Mutations in a nanobody designed against a CopG domain protein

The target is a bacterial ribbon-helix-helix protein containing a CopG domain.

Target sequence: MPSRHLSVRIADATFRRLQQRSEALGQPRSRLAERFLDEGLRMEEHPGIVFRPGPAGRRPAIVNGPDVWEVIGVFRELDASGEEAIGETAELTGLDGRQVRAAVRYYADFRREIDEWIERARAEADRAEQDFKRRQTVLA

Starting nanobody, numbered sequentially along the chain: QVQLQESGGGLVQPGGSLRLSCAASGSDFSRAHFGWYRQPPGKQREWVATILKSGGTFYADSVKGRFAISRDNAKNTVYLQMNDLKPEDTAVYYCNAVEGLINSWGQGTQVTVSS

Backbone model:
């Protein structure tokens, strides 16, 4: 992944906050700063989207809601389009229409990233199902 | 118009398991998506899980790894397998069916998790 050098002066209080976060998360300050810049720019462009940690990695999510890939996974499988698809997705994910639209707008800008999340989740679900079936055969 | 009837609720100890059923009638089951919601005492109804007509499943963070939604098209029934139950899972559980713009709800079944 190509990278560029960035040099910036920041307030001492901001630097201390970055250092405290770096120690709490066990991550180098430079990596954490890059993450905050990238995520900050994305959140500025996509109101209602946040980033959170998880077992499969950090990912975009609806604030107080499901992950973006989960919402898009539902949205893409519907026969409906336009406002009907928004409404159906909202009912199926416990969201309102504005939240679903936020996920769809994020998807429009980061389609490859979200498609990869969906494919990864499908592969993990397939492995879990096969493991469950294998155990059911032994326990029968 | 889809008619829905939940069953399988009851009293269970923490760490226990229950399987909820949602029997559907009056419409083509295979063309609908289904979900489970719950309403804890004194709180708003919250989403629990969804199963699409394709079979794809989705879960709220609070139940991932503990609950499993499934559907049996031959029996026109949706299930929610609930494992490792916690007091916080105490609620009335509702299923719903979504087909186009139609959203149908069942009457609910009570799940109580207490020692």
């Amino acid at each position: 992944m190509p990278s560029r050098h960035l040099s910036v002066r920041i307030a001492d209080a901001t630097f201390r906050r970055l250092q405290q976060r770096s120690e709490a998360l066990g991550q180098p300050r430079s990596r954490l700063a890059e993450r905050f810049l990238d995520e900050g720019l994305r959140m500025e462009e996509h109101p209602g989207i946040v980033f959170r940690p998880g077992p499969a990695g950090r990912r975009p999510a609806i604030v107080n809601g499901p992950d973006v890939w989960e919402v898009i996974g539902v949205f893409r499988e519907l026969d409906a389009s336009g406002e009907e698809a928004i409404g159906e997705t909202a009912e199926l994910t416990g969201l309102d229409g504005r939240q679903v639209r936020a996920a769809v707008r994020y998807y429009a800008d980061f389609r490859r990233e979200i498609d990869e999340w969906i494919e990864r989740a499908r592969a993990e679900a397939d492995r879990a199902e096969q493991d469950f079936k294998r155990r059911q055969t032994v326990l029968a | 118009q889809v008619q829905l009837q939940e069953s399988g609720g009851g009293l269970v100890q923490p760490g226990g398991s229950l399987r909820l059923s949602c029997a559907a009638s009056g419409s083509d089951f295979s063309r609908a998506h289904f979900g489970w919601y719950r309403q804890p005492p004194g709180k708003q109804r919250e989403w629990v899980a969804t199963i699409l007509k394709s079979g794809g499943t989705f879960y709220a963070d609070s139940v991932k790894g503990r609950f499993a939604i499934s559907r049996d098209n031959a029996k026109n029934t949706v299930y929610l397998q609930m494992n490792d139950l916690k007091p916080e899972d105490t609620a009335v559980y509702y299923c719903n069916a979504v087909e186009g713009l139609i959203n149908s709800w069942g009457q609910g079944t009570q799940v109580t998790v207490s020692s």

All structures here are modelled, and each effect on binding comes from a computed interface score rather than an experiment.

Mutant 1. K53L, in CDR2, ranks worse than the starting design, which remains the parent. K53 forms a salt bridge with D79 in a loop of the target. Leucine cannot pair with a carboxylate, so losing the positive charge is a plausible cause, although the mutant has no reliable pose to confirm it.

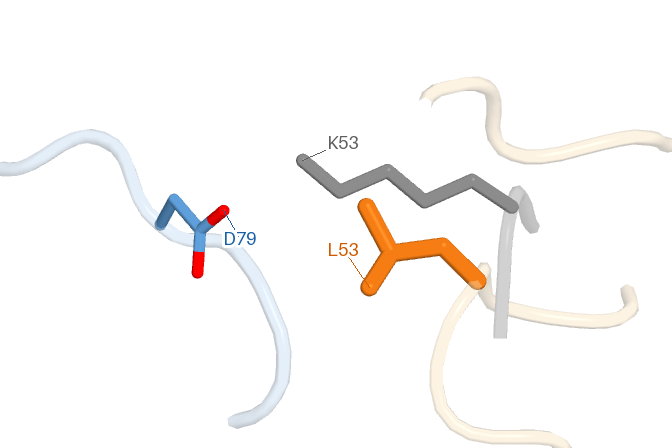
K53L near target D79, with the old side chain in gray, the new one in orange and target residues in blue. These views use one predicted model apiece and draw its polar contacts as dashes; the description keeps to bonds found in a majority of the models.

Mutant 2. With T50F in CDR2 and G100R in CDR3, predicted affinity falls. In the parent, T50 rests against target L92 and hydrogen-bonds to its backbone, while the backbone of G100 bonds to target E88. Both replacements add considerable bulk and may crowd these close contacts. The mutant's placement is uncertain, and neither mutation can be blamed alone.

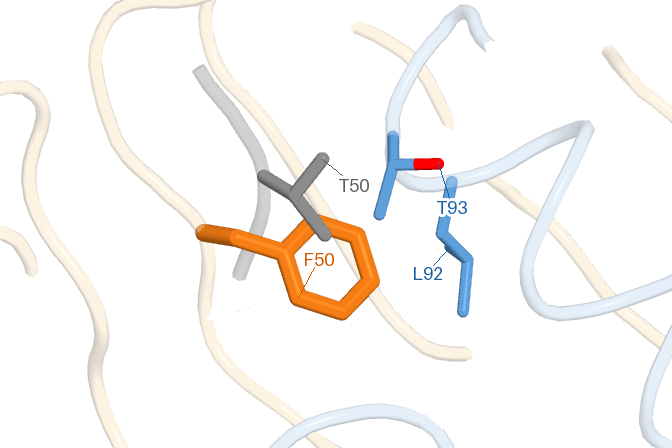
T50F with target L92 and T93.

Mutant 3. V98Y, in CDR3, ranks about level with the parent and is not kept. V98 lies against the helical target residues E88 and L92. The larger tyrosine yields no dependable model of the complex, so its contacts cannot explain the unchanged rank.

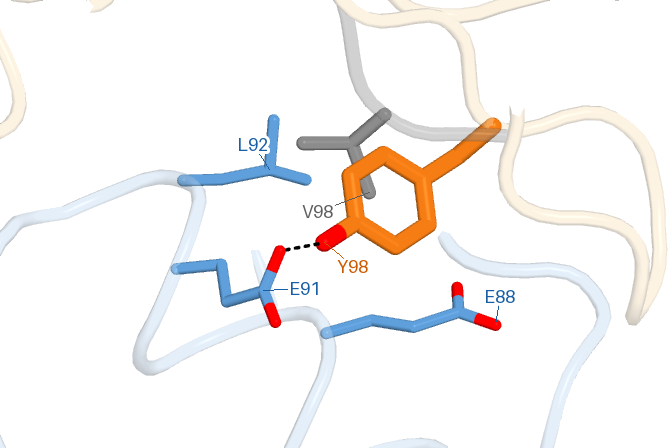
V98Y beside target E88, E91 and L92.

Mutant 4. S54R, in CDR2, leaves predicted affinity essentially unchanged, and serine stays. S54 hydrogen-bonds to target E77, whereas arginine bonds to the backbone of E77 and forms a salt bridge with D79. The new charge pair may add little because it is offset by the loss of the original bond, or because nanobody K53 already engages D79 in the parent.

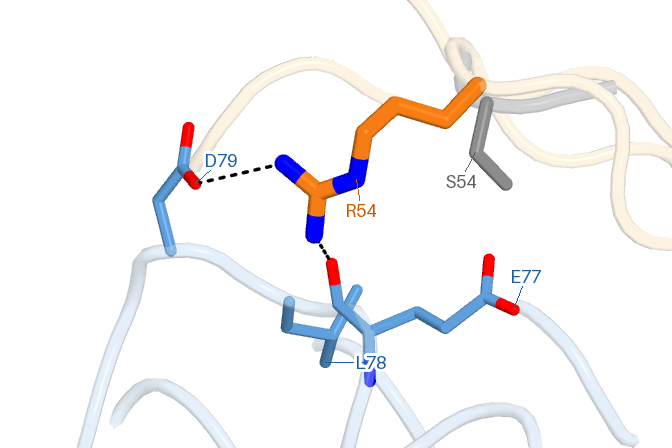
S54R with target E77, L78 and D79.

Mutant 5. F58H, in CDR2, ranks neither higher nor lower and is set aside. F58 covers E70, G73 and V74 on a target helix, where the glycine leaves room for a flat ring. Histidine retains the packing on G73 and V74 but not on E70. Elsewhere, nanobody H33 gains a hydrogen bond to target E88 and S54 loses its bond to target E77, changes that may roughly cancel.

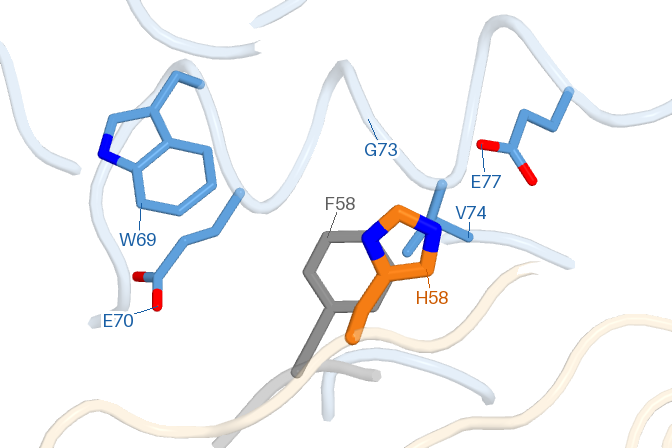
F58H against target W69, E70, G73, V74 and E77.

Mutant 6. The combination of F58W and the CDR3 mutation N96D is inferior to the parent by the score. Tryptophan may be too large for the patch that F58 covers. N96 only grazes target E91, but an aspartate there would bring a negative charge near that glutamate. With two mutations and no trustworthy pose, either explanation remains open.

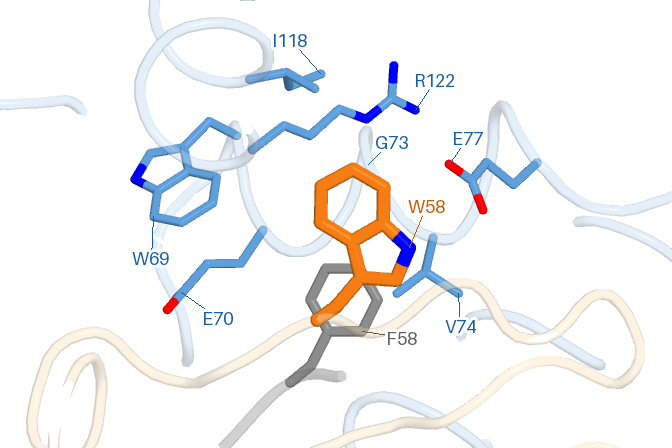
F58W with target residues including E70, G73 and V74.

Mutant 7. N103D, in CDR3, ranks lower. N103 both packs against target E91 and hydrogen-bonds to it. Aspartate has nearly the same shape but replaces an amide donor with a negative charge. No pose is predicted with confidence, yet loss of the donor and repulsion from E91 are reasonable inferences.

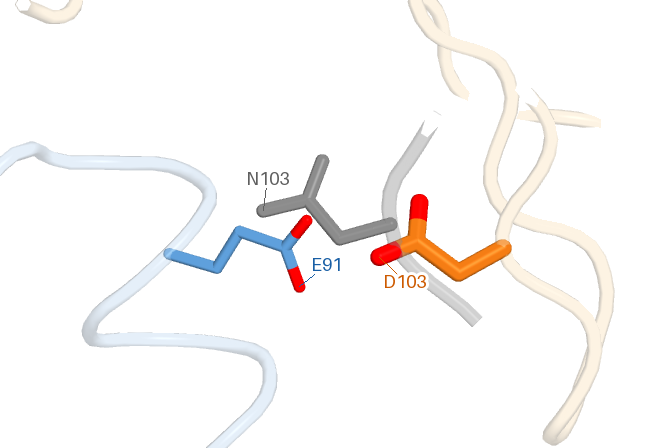
N103D next to target E91.

Mutant 8. Predicted affinity falls with L52N in CDR2, so the starting design is still the parent. L52 packs on target V74 and E77, one helical turn apart. The shorter, polar asparagine probably covers the hydrophobic valine less well, although the model is too uncertain to show this.

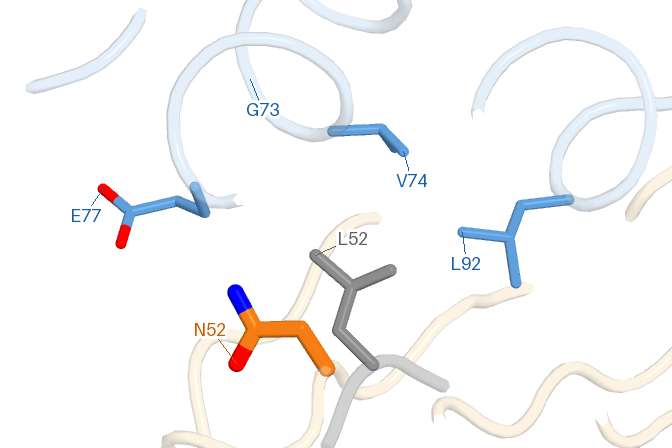
L52N among target G73, V74, E77 and L92.

Mutant 9. T50I ranks about the same as the parent and is not retained. Isoleucine still packs on target L92 but has no hydroxyl to bond to its backbone. Nanobody W47 also loses its bond to that backbone and its packing on target T93, and S54 loses its bond to target E77. In exchange, H33 bonds to target E88 and N83 touches target F132. The interface appears to adjust without a net gain.

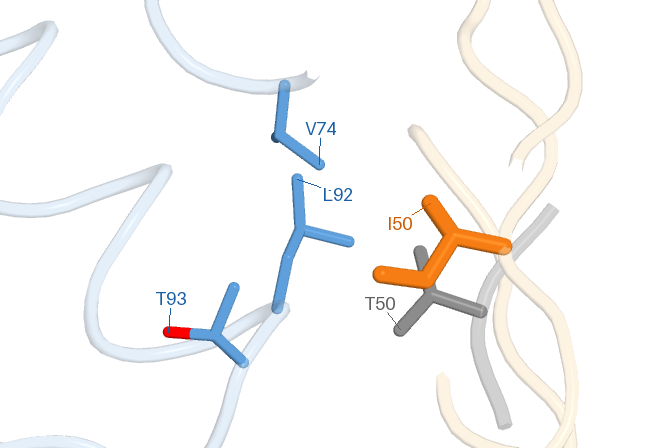
T50I with target V74, L92 and T93.

Mutant 10. F58Y together with G100N ranks far better, and this mutant becomes the parent. Y58 packs on target E70, G73 and V74 just as phenylalanine does, and N100 keeps the backbone hydrogen bond to target E88. The one addition is a bond from the backbone of nanobody L101 to E88, which suggests a better-seated CDR3. That modest difference does not fully explain so large a gain, and the credit cannot be divided between the mutations.

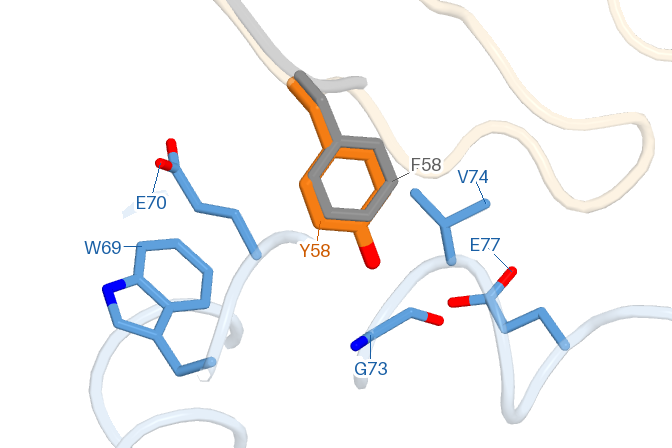
F58Y over target W69, E70, G73, V74 and E77.

Mutant 11. Y58N with Y59R, both in CDR2, ranks far worse than the new parent. Asparagine removes the ring that covers target E70, G73 and V74, while arginine replaces a tyrosine that makes only marginal contact with E70. Loss of the ring is the more obvious suspect, but the mutations are not separated and the complex is not reliably modelled.

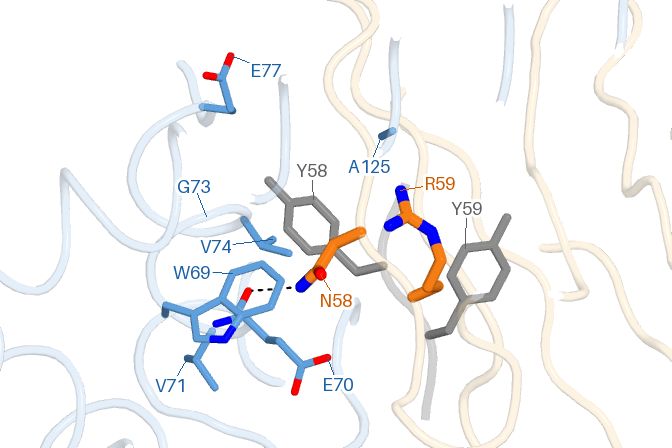
Y58N and Y59R with target residues including E70, G73 and V74.

Mutant 12. Predicted affinity falls sharply when T50E is combined with Y58W. Glutamate puts a charge where T50 meets the hydrophobic side chain and the backbone of target L92, and tryptophan enlarges the ring over target G73 and V74. No convincing pose emerges. Both mutants with W58 rank below their parents, but each carries a second mutation, so the case against tryptophan is only suggestive.

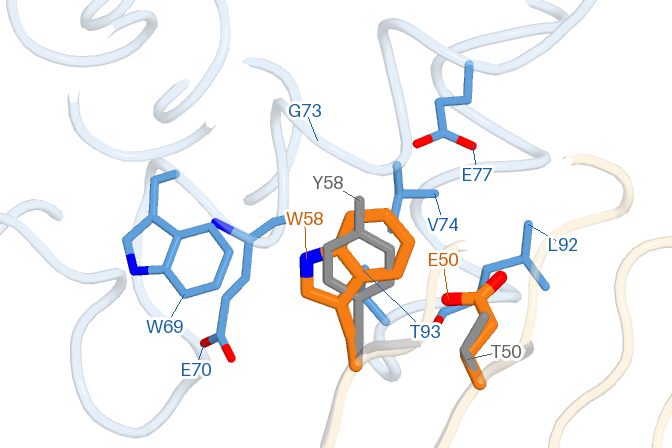
Y58W and T50E laid onto the parent's pose, with target residues including G73, V74, L92 and T93.

Mutant 13. G56S, in CDR2, ranks higher and is carried forward. G56 has no persistent contact with the target, whereas serine hydrogen-bonds to target E77. The gain probably comes from placing a small polar side chain at a previously unused position within reach of this glutamate.

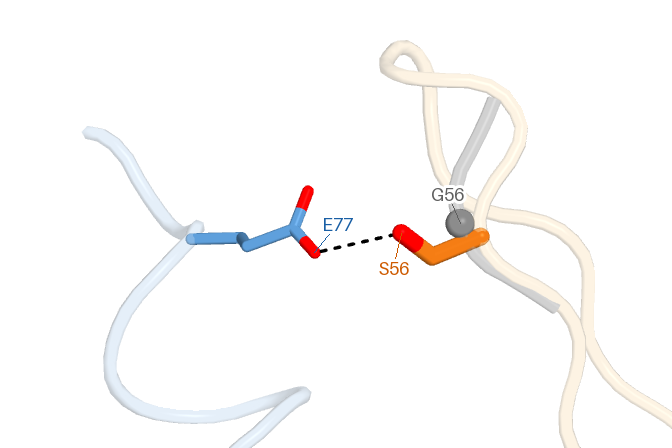
G56S beside target E77.

Mutant 14. S56N makes no appreciable difference to the rank, and the parent keeps S56. Asparagine preserves the hydrogen bond to target E77 and also packs against that residue. The bond thus seems to be the useful feature, with little to gain from extra surface.

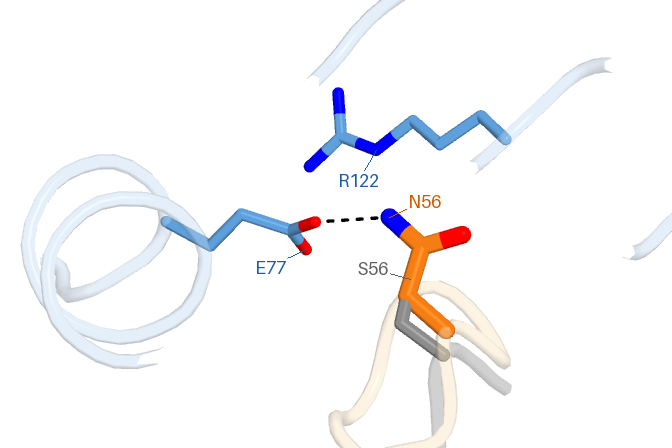
S56N with target E77 and R122.

Mutant 15. L101G, in CDR3, is superior by the score and becomes the parent. L101 packs on target E84 and bonds to E88 through its backbone. Glycine gives up the packing but makes backbone hydrogen bonds to both glutamates. Removing the leucine may let the loop approach this acidic stretch of helix, which is likely better matched by backbone amides than by a hydrophobic side chain.

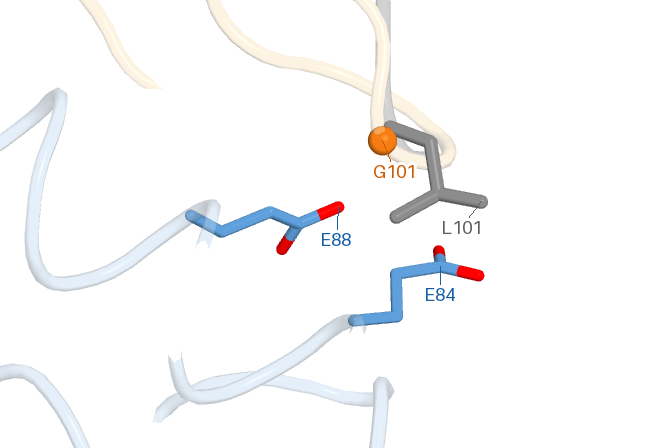
L101G at target E84 and E88.

Mutant 16. Y58F combined with G101P ranks worse and is dropped. F58 packs on the same three target residues as tyrosine, but P101 has no stable target contact. Proline lacks the amide hydrogen that glycine can offer to E84 and E88, making it the likelier cause, though a role for the tyrosine hydroxyl is not excluded. Added packing of nanobody W47 on target P66 and of N100 on target E88 does not compensate.

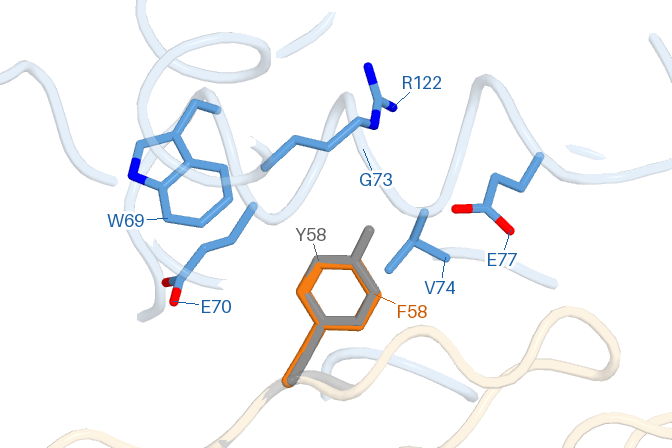
Y58F with target residues including E70, G73 and V74.

Mutant 17. T50V lowers predicted affinity, and threonine is retained. Valine is similar in shape and still packs on target L92, but the hydrogen bond to the L92 backbone disappears, while nanobody W47 gains contact with target P66. The missing bond may matter, but T50I also lacks it and ranks level with its own, earlier parent. The larger isoleucine or the different background might account for the discrepancy.

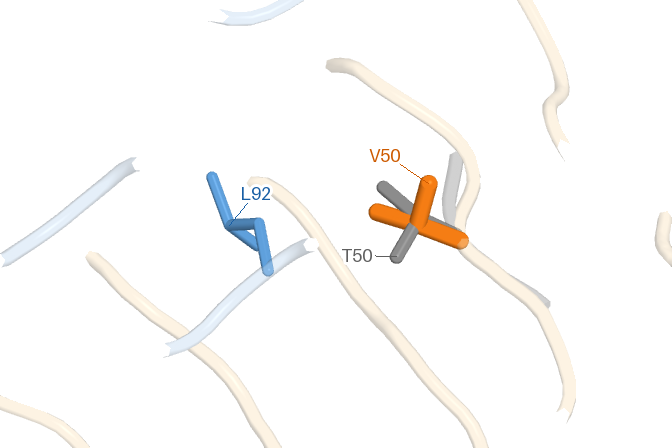
T50V against target L92.

The best design overall is mutant 15, which carries G56S, F58Y, G100N and L101G. It ranks far better than the starting design, and its interface is predicted with confidence.

Final sequence: QVQLQESGGGLVQPGGSLRLSCAASGSDFSRAHFGWYRQPPGKQREWVATILKSGSTYYADSVKGRFAISRDNAKNTVYLQMNDLKPEDTAVYYCNAVENGINSWGQGTQVTVSS

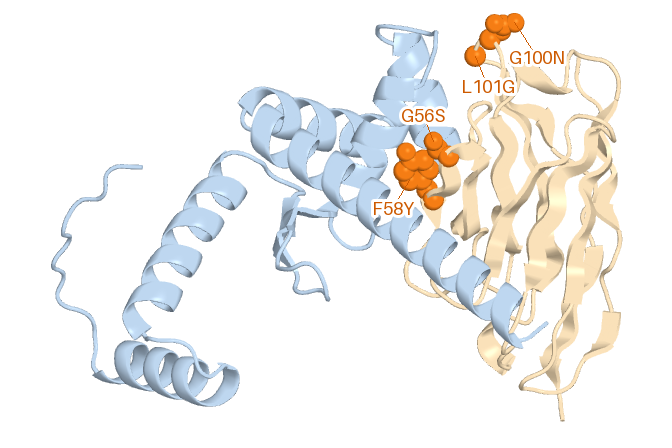
The final complex, with the target in pale blue, the nanobody in pale orange and side chains that differ from the start as orange spheres.

The predictions favor a binder that covers the target's hydrophobic patches and meets the surrounding acidic residues with hydrogen-bond donors or positive charges. Target L92 is a focal point, contacted by nanobody H33, W47, T50 and V98, and no replacement tried at position 50 improves on threonine. Along the target helix from E70 to E77, the preference is for hydrophobic L52 and a medium-sized ring at 58, with tyrosine in the best design. Small polar side chains at 54 and 56 serve target E77, and K53 pairs with D79.

In CDR3, the predictions favor glycine at 101, whose backbone reaches target E84 and E88, and a neutral amide at 103 for E91. N100 is retained, though its own contribution is unresolved. Framework contacts, untested by mutation, complete the interface: Y37 bonds to the backbone of target E91 and G94, while D61 and K64 pair with target R52 and E70, respectively.

The rankings argue against removing the charge at 53, making 52 polar, or placing an acid at 103 or valine at 50. Less certainly, because they occur only in double mutants, they disfavor phenylalanine or glutamate at 50, tryptophan or asparagine at 58, arginine at 59 or 100, aspartate at 96 and proline at 101.